Side-chain swaps in a minibinder against a UspA family protein

The target, a nucleotide-binding universal stress protein of the UspA family from Chitinibacteraceae: MTTLLIPVDGSAHSLRAVERALQFKQQEQWTDLVLLSVAPLLLGRTRGFFTTTQLNLLYERQTEEMQKAARALLDKASQPYNAMVVPGTPVDAILAVADEVGAAQIYMGTRGHGAAASILLGSVANRVASLARIPVTLVN

The starting binder, 64 residues long: MTVKEFVSDFTEEDEKDLILDYKNLANFIRAFSDDIEDFPKEIIEIYYTLKEMIKTYFAIKRAQ

The predicted pose of the binder on its target:
């Protein structure tokens, strides 16, 4: 069993990471796919203005939007996957989930939301590639 | 509790957290919609509340 972790946030770069994984499944020999989205937490005292119900709905809606296109792509390809959503900061959450699920490698987009057409590597992708103890494939 | 009462004693750290929360949510919403009002209602409600908090906080700060 060889687990591939793909963090997605709904951006074009994250969706191309999913497409790349499907394109090269036979060559890469991965057998299980974990589709991960990390929802940012409201920070500090700001959270305290909202009810637990409001915060849970925000979490659910954000993660639904982050995974929606990737799930549709995987469903269309008839590719089984395990969907995971976690709260937190992207870098820490991606690394922690990779350890938790025993991922053999990570595929991720070079940039996330708000990326312009740019040659610059996004901060999340750069930090994950620097800190991960398993292979990280960055997809444009 | 009103937005005014809630933000009235915010520290500099609370201000930084509020601005970051607003920016992150605004960026998320715009990533999925050209018209912010087309985004899921539950998220838009929190977005406008954060925006009101920022407006109210800086109005209080200017009055001091």
């Amino acid at each position: 069993m060889t687990t591939l972790l793909i963090p997605v946030d709904g951006s074009a770069h994250s969706l191309r990471a999913v497409e790349r994984a499907l394109q090269f499944k036979q060559q890469e020999q991965w057998t299980d796919l974990v589709l991960l989205s990390v929802a940012p937490l409201l920070l500090g005292r700001t959270r305290g203005f909202f009810t637990t119900t409001q915060l849970n709905l925000l979490y659910e809606r954000q993660t639904e939007e982050m995974q929606k296109a990737a799930r549709a792509l995987l469903d269309k390809a008839s590719q089984p996957y395990n969907a995971m959503v976690v709260p937190g900061t992207p870098v820490d959450a991606i690394l922690a989930v990779a350890d938790e699920v025993g991922a053999a490698q990570i595929y991720m987009g070079t940039r996330g939301h708000g990326a312009a057409a740019s040659i610059l590597l996004g901060s999340v992708a750069n930090r994950v590639a620097s800190l991960a103890r398993i292979p990280v494939t960055l997809v444009n | 509790m009103t937005v005014k009462e809630f933000v009235s004693d915010f520290t500099e750290e609370d201000e930084k957290d509020l601005i970051l929360d607003y920016k992150n949510l605004a960026n998320f919403i715009r990533a999925f919609s050209d018209d912010i009002e087309d985004f899921p209602k539950e998220i838009i409600e929190i977005y406008y509340t954060l925006k009101e908090m920022i407006k109210t906080y800086f109005a209080i700060k200017r009055a001091q």

The site centers on a target loop, Pro40 to Gly44, and the mostly helical stretch from Arg45 to Met66, with Gly10 and His113 nearby. The binder's first helix lies against target Arg45 and Phe49, its second runs from Arg45 past Leu43 to Glu65 and His113, and its third covers Phe50, Leu58 and Arg61. All structures and binding outcomes here are predicted by computation, and none is measured.

The D9T/D34K variant ranks better than the starting binder. In the first helix, Asp9 has a salt bridge to target Arg45, which Thr9 replaces with hydrogen bonds, including one from its own backbone. In a binder loop, Asp34 has no lasting contact, whereas Lys34 pairs with target Glu65, despite the like charge of target Lys68 nearby. Either swap could supply the gain, and both enter the parent sequence, the best design so far.

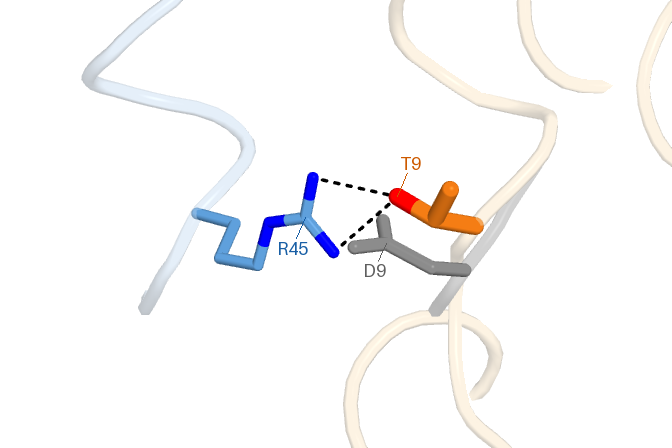
D9T beside target Arg45, with the old side chain gray, the new one orange and target residues blue. In every panel, a dashed line is a polar contact in that particular model; only those that persist from model to model count as bonds in the text.

With D17E/F32Q/E42R, the predicted effect is negative. The binder shifts, and Glu17 meets target Gly44 in place of Leu43. Gln32 gives up the phenyl ring's contacts with target Gly10, Glu65 and His113. Arg42 loses the salt bridge to target Arg61 and brings a like charge, which may add to the cost.

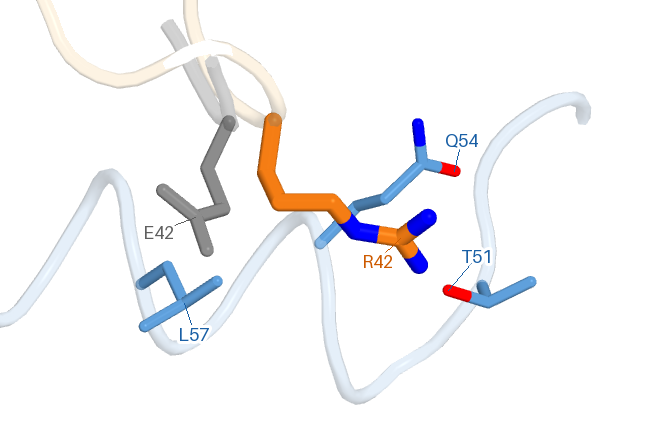
E42R with target Thr51, Gln54 and Leu57, the old binder overlaid on the new pose.

F10W/D21M/N24M ranks far worse. Binder Trp10 only grazes target Arg45, which Phe10 rests against, while Met24 gains contact with target Pro40. Met21 still touches target Leu42, Leu43 and Thr46, but cannot make the aspartate's hydrogen bonds to Thr46 and the Leu43 backbone. Nonpolar contact seems a poor substitute here.

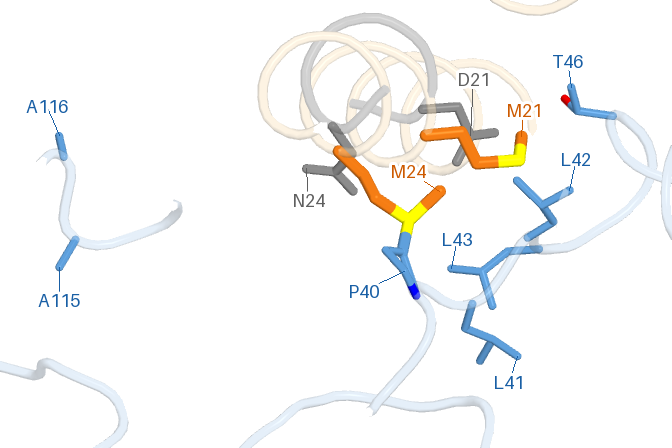
D21M and N24M with the target's Pro40 to Leu43 loop and Thr46.

The L18F/L25Q/E42L variant is predicted to bind much worse. Phe18 makes fuller contact with target Thr46, and Gln25 leaves target Leu58 for Leu42 and a hydrogen bond to Gln62. Leu42 of the binder retains target Leu57 but loses Arg61. The new contacts apparently fail to repay that loss and the lapse of binder Lys34's salt bridge.

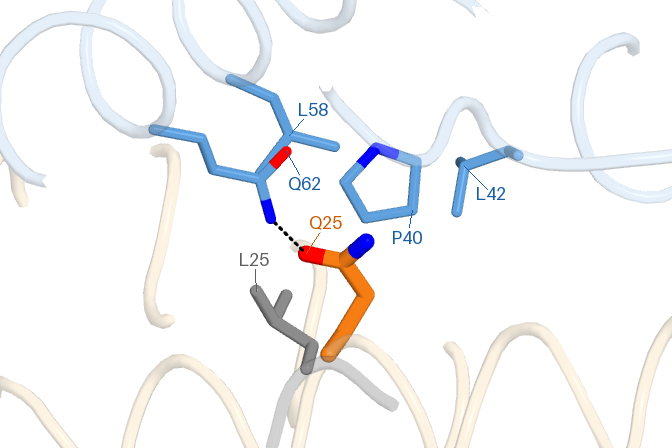
L25Q among target Pro40, Leu42, Leu58 and Gln62.

F6Y/F28I/A31I ranks worse. Tyr6 adds hydrogen bonds to the target backbone at Arg45 and Phe49 but stops touching Thr46 and Gly48. Ile31 meets target His113 as alanine does. Ile28 keeps only target Gln62, where phenylalanine also reaches Glu65 and Met66, so reduced coverage is a plausible cause.

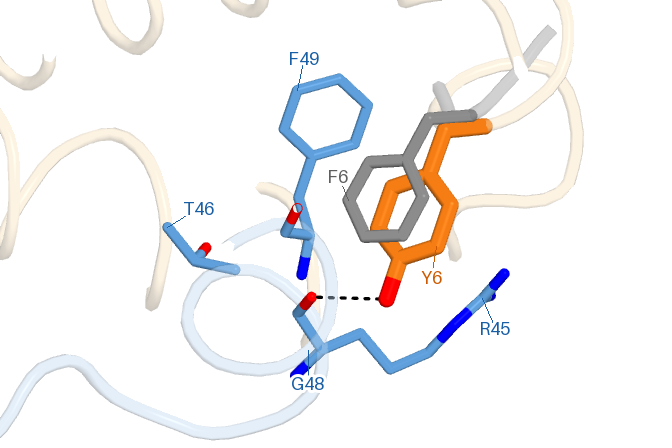
F6Y with target Arg45, Thr46, Gly48 and Phe49.

For L18K/N27D/F28V, the predicted effect is strongly negative. Neither Lys18 nor Asp27 settles against the target. The smaller Val28 touches target Pro40 and Gln62 but misses Glu65 and Met66. The binder moves, and its Glu42 separates from target Arg61. Losing the ring may leave the second helix less well seated.

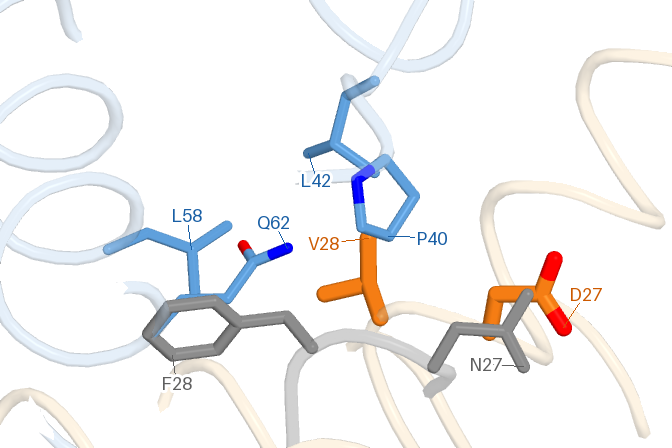
F28V and N27D with target Pro40, Leu42, Leu58 and Gln62, the old binder superimposed on the new pose.

T9W/E42H is predicted to bind worse. Trp9 merely brushes target Arg45 and drops threonine's hydrogen bonds, while His42 stays on target Leu57 without the salt bridge to Arg61. Both swaps remove a partner from a target arginine, which may explain the decline.

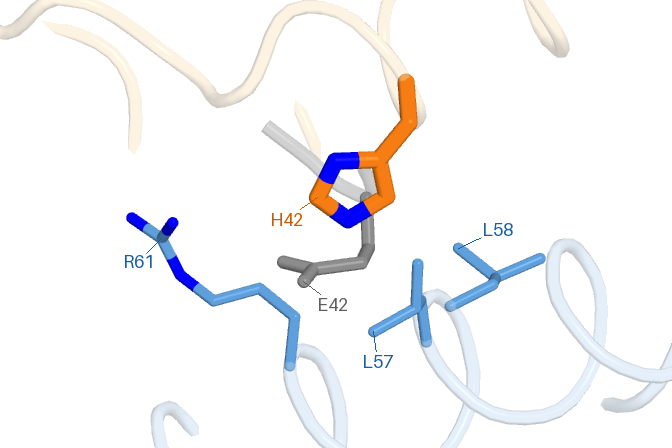
E42H near target Leu57, Leu58 and Arg61.

The L18E/L20E/Y48K variant ranks better. In the second helix, Leu18 only skims target Thr46. Glu18 lies against target Gly44 and Thr46 and hydrogen-bonds to the Thr46 side chain and the backbone of Arg45 and Thr46. A carboxylate suits exposed backbone amides at the start of a helix. Glu20 gives up target Leu43, and binder position 48 stays off the target before and after. Binder Asp21 also gains a bond to the target's Gly44 backbone. Glu18 is the likeliest contributor, though it is not tested alone. All three swaps join the parent sequence.

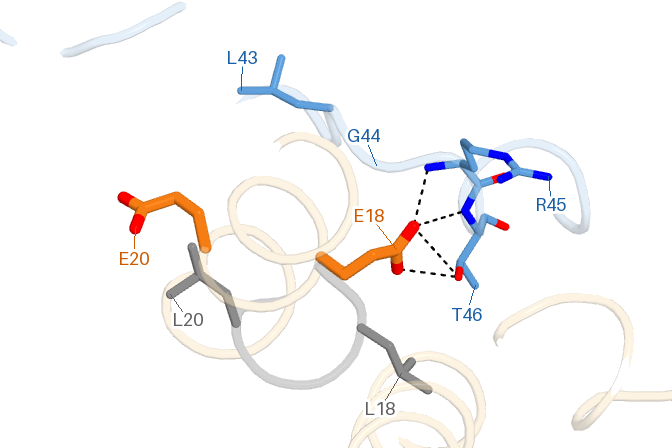
L18E and L20E alongside target Leu43, Gly44, Arg45 and Thr46.

N24D/P40E/L50I ranks far worse, and no reliable complex emerges. In the parent sequence, binder Asn24 touches target Pro40, binder Leu50 touches target Thr46, and the binder's loop residue Pro40 lies at the edge of target Arg61. These modest contacts do not explain so large a drop.

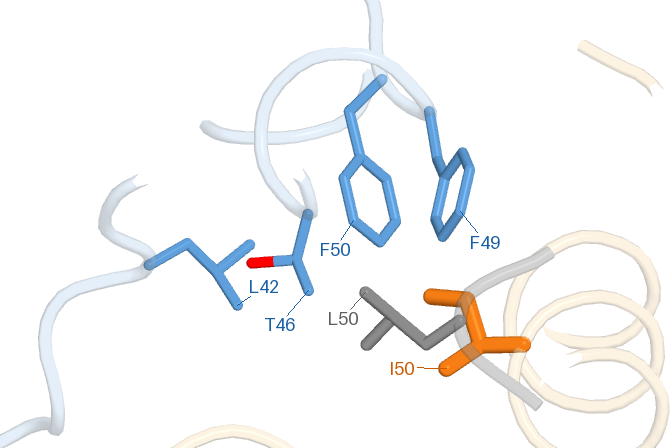
L50I with target Leu42, Thr46, Phe49 and Phe50.

The predicted effect of T9M/F28H is strongly negative, and the binder's placement is uncertain. Methionine lacks the hydroxyl that Thr9 offers near target Arg45. Histidine is smaller and more polar than Phe28, whose ring now spans target Arg61, Gln62 and Glu65, so aromatic character alone may be insufficient.

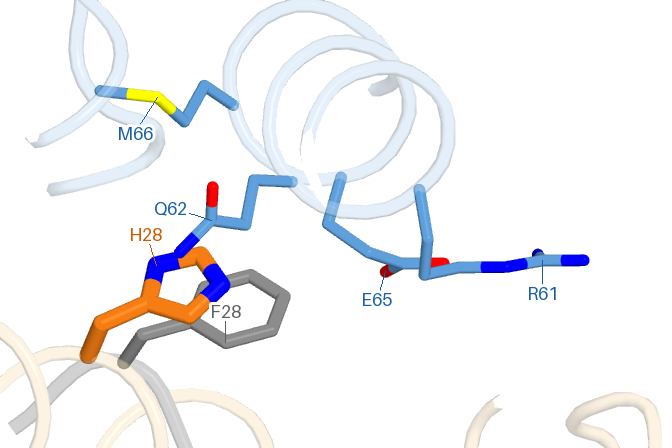
F28H with target Arg61, Gln62, Glu65 and Met66.

D21V/I46G is predicted to bind far worse, with no dependable binding position. Val21 cannot reproduce the aspartate's bonds to the target backbone at Leu43 and Gly44. Gly46 removes the side chain that covers target Phe50, Gln54 and Leu58, and may loosen the third helix too.

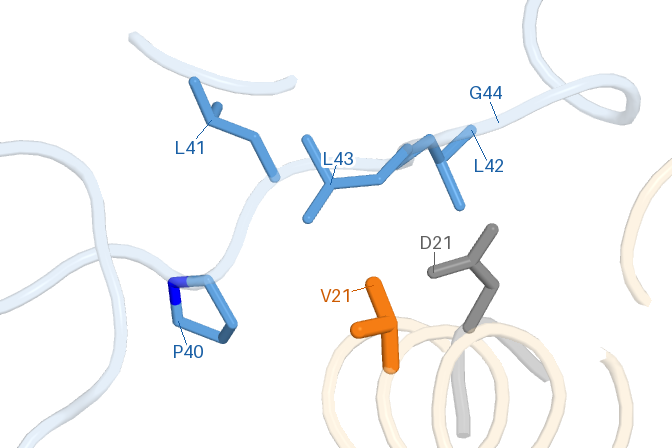
D21V against the target loop from Pro40 to Gly44.

D21P/F39V/E42R also ranks much worse and yields no trustworthy arrangement. Proline removes the Asp21 carboxylate and probably distorts the second helix. Val39 shrinks a side chain that rests on target Arg61, and Arg42 reverses a charge beside target Gln54 and Leu57. Their separate costs are unknown.

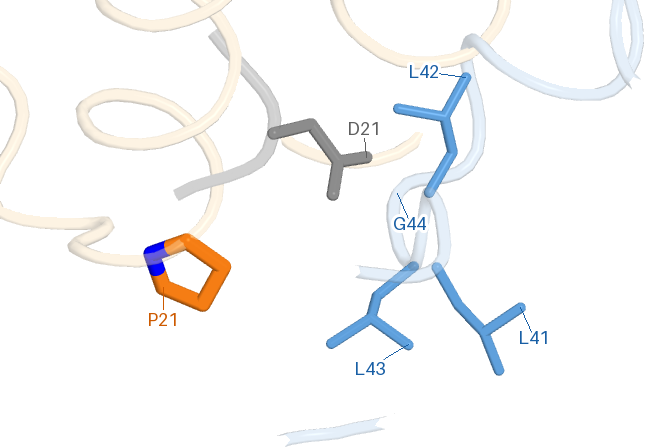
D21P with target Leu41 to Gly44, the variant overlaid on the earlier design's pose.

With F6Y/D21L, the predicted effect is strongly negative. Tyr6 bonds to the target's Arg45 backbone but loses Thr46. Leu21 touches only target Leu42 and makes no hydrogen bonds. Binder Asp17, Glu18 and Asn24 lose loop contacts as well, suggesting that Asp21 helps hold its neighbors against the target.

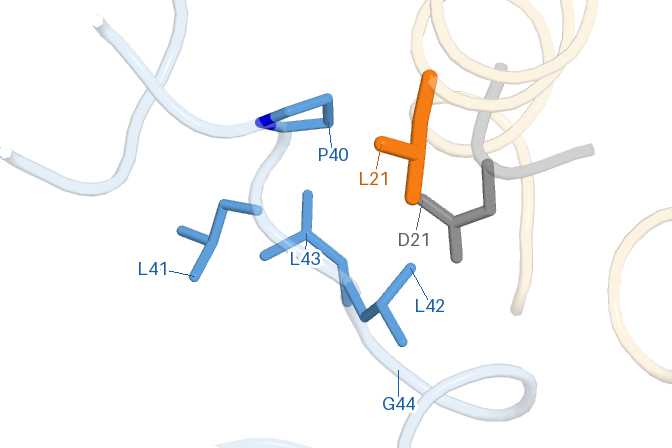
D21L beside target residues Pro40 to Gly44.

The E18D/P40D variant ranks worse. Asp18 keeps the glutamate's hydrogen bonds and adds a salt bridge to target Arg45, while binder Asp40, like proline, scarcely reaches target Arg61. The swapped residues' contacts do not account for the result. Elsewhere, binder Asp21 loses its packing with target Leu43 and binder Glu42 leaves target Gln54, perhaps through a subtle change in fit.

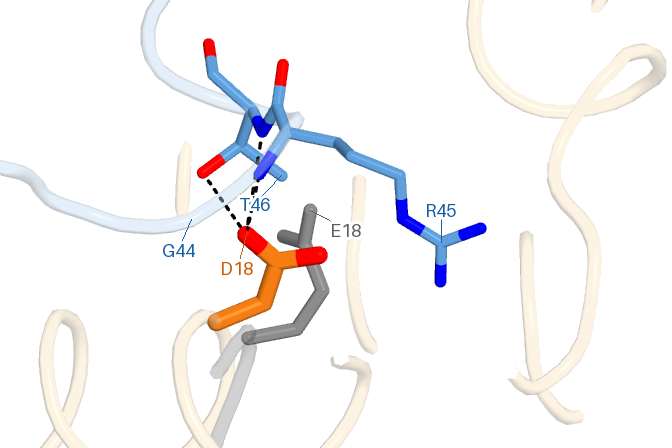
E18D with target Gly44, Arg45 and Thr46.

F28D/F32N is predicted to bind much worse, and the complex cannot be modelled with confidence. Small polar groups replace the binder rings that together cover target Gly10, Arg61, Gln62, Glu65 and His113. The lost surface probably matters, and Asp28 may also repel target Glu65.

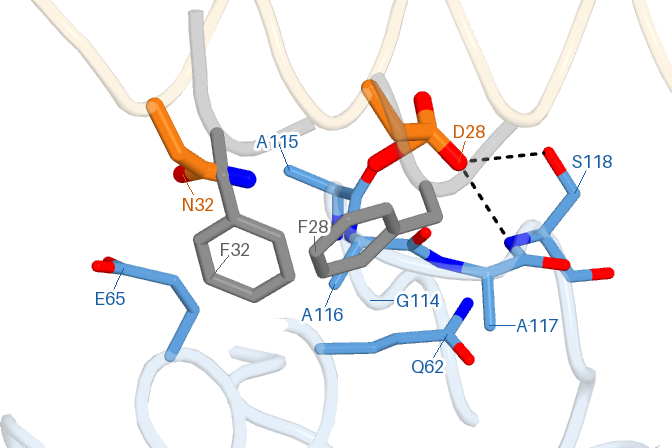
F28D and F32N with target Gln62, Glu65 and Gly114 to Ser118.

D17Q/D21F ranks far worse. Gln17 trades contact with target Leu43 for a bond to the Gly44 backbone. Phe21 spreads over target Pro40, Leu41, Leu42 and Leu58 but forfeits the aspartate's hydrogen bonds, and binder Phe10 and Asp14 lose their packing on target Arg45. Broader hydrophobic contact again seems unable to replace the polar anchor.

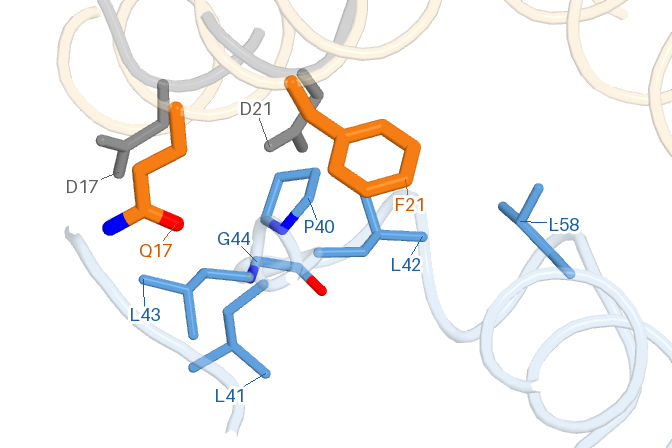
D21F and D17Q with target Pro40 to Gly44 and Leu58.

For I43Y/E45I, the predicted effect is strongly negative. In the third helix, Tyr43 keeps target Leu58 but exchanges Arg61 for Gln62. Ile45 loses the glutamate's hydrogen bond to target Gln54 and only grazes Phe50. Binder Glu42 also leaves Gln54, so the extra bulk, the lost polar group or both may unsettle this helix.

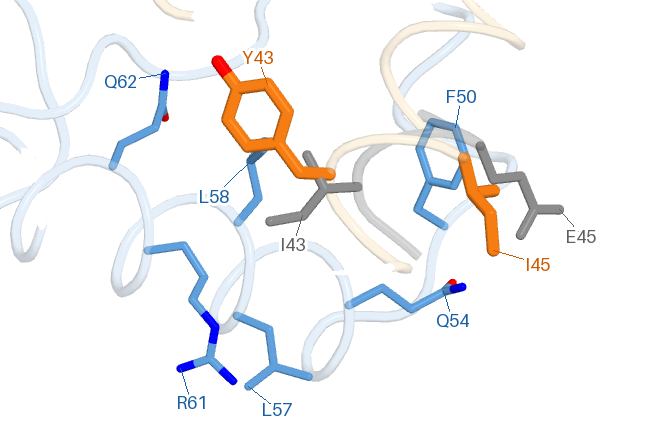
I43Y and E45I with target Phe50, Gln54, Leu57, Leu58, Arg61 and Gln62.

D21L/F32A is predicted to bind far worse, without a credible docked structure. Leu21 cannot bond to the target loop's backbone, and Ala32 lacks the ring that reaches target Gly10, Glu65 and His113. The second helix probably loses its hold at both places.

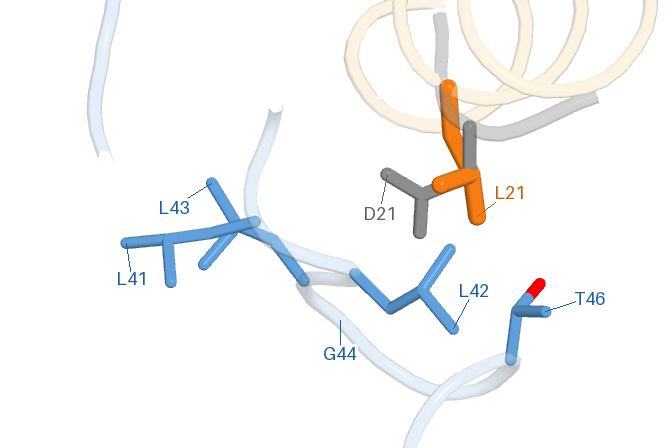
D21L with target Leu41 to Gly44 and Thr46.

The best design overall carries D9T/L18E/L20E/D34K/Y48K. It ranks far better than the start, and its interface is predicted with confidence: MTVKEFVSTFTEEDEKDEIEDYKNLANFIRAFSKDIEDFPKEIIEIYKTLKEMIKTYFAIKRAQ

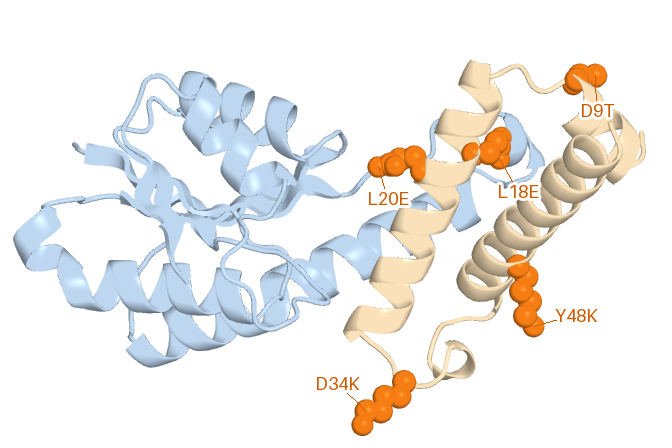
The whole final complex, with the target pale blue, the binder pale orange and side chains that differ from the start as orange spheres.

The predictions favor short or flexible acids facing the target's Leu43 to Thr46 segment: binder Asp21 for the loop backbone, Glu18 for the start of the helix, and Asp14 with the polar Thr9 for Arg45. They also favor phenylalanines at binder positions 28 and 32, covering target Arg61, Gln62, Glu65 and His113, and at 6 and 10 around Arg45. Binder Leu25, Ile43 and Ile46 supply aliphatic cover for target Leu58, while Glu42 and Glu45 attend target Gln54. The salt bridges of binder Lys34 and Glu42 are absent from the final model, so neither appears essential.

Every variant changes several residues, so these preferences are inferences. The predictions most consistently disfavor nonpolar replacements for binder Asp21, smaller or more polar residues at 28 and 32, and loss of glutamate at 42. Added hydrophobic contact at the expense of hydrogen bonds to the target loop is expected to weaken binding.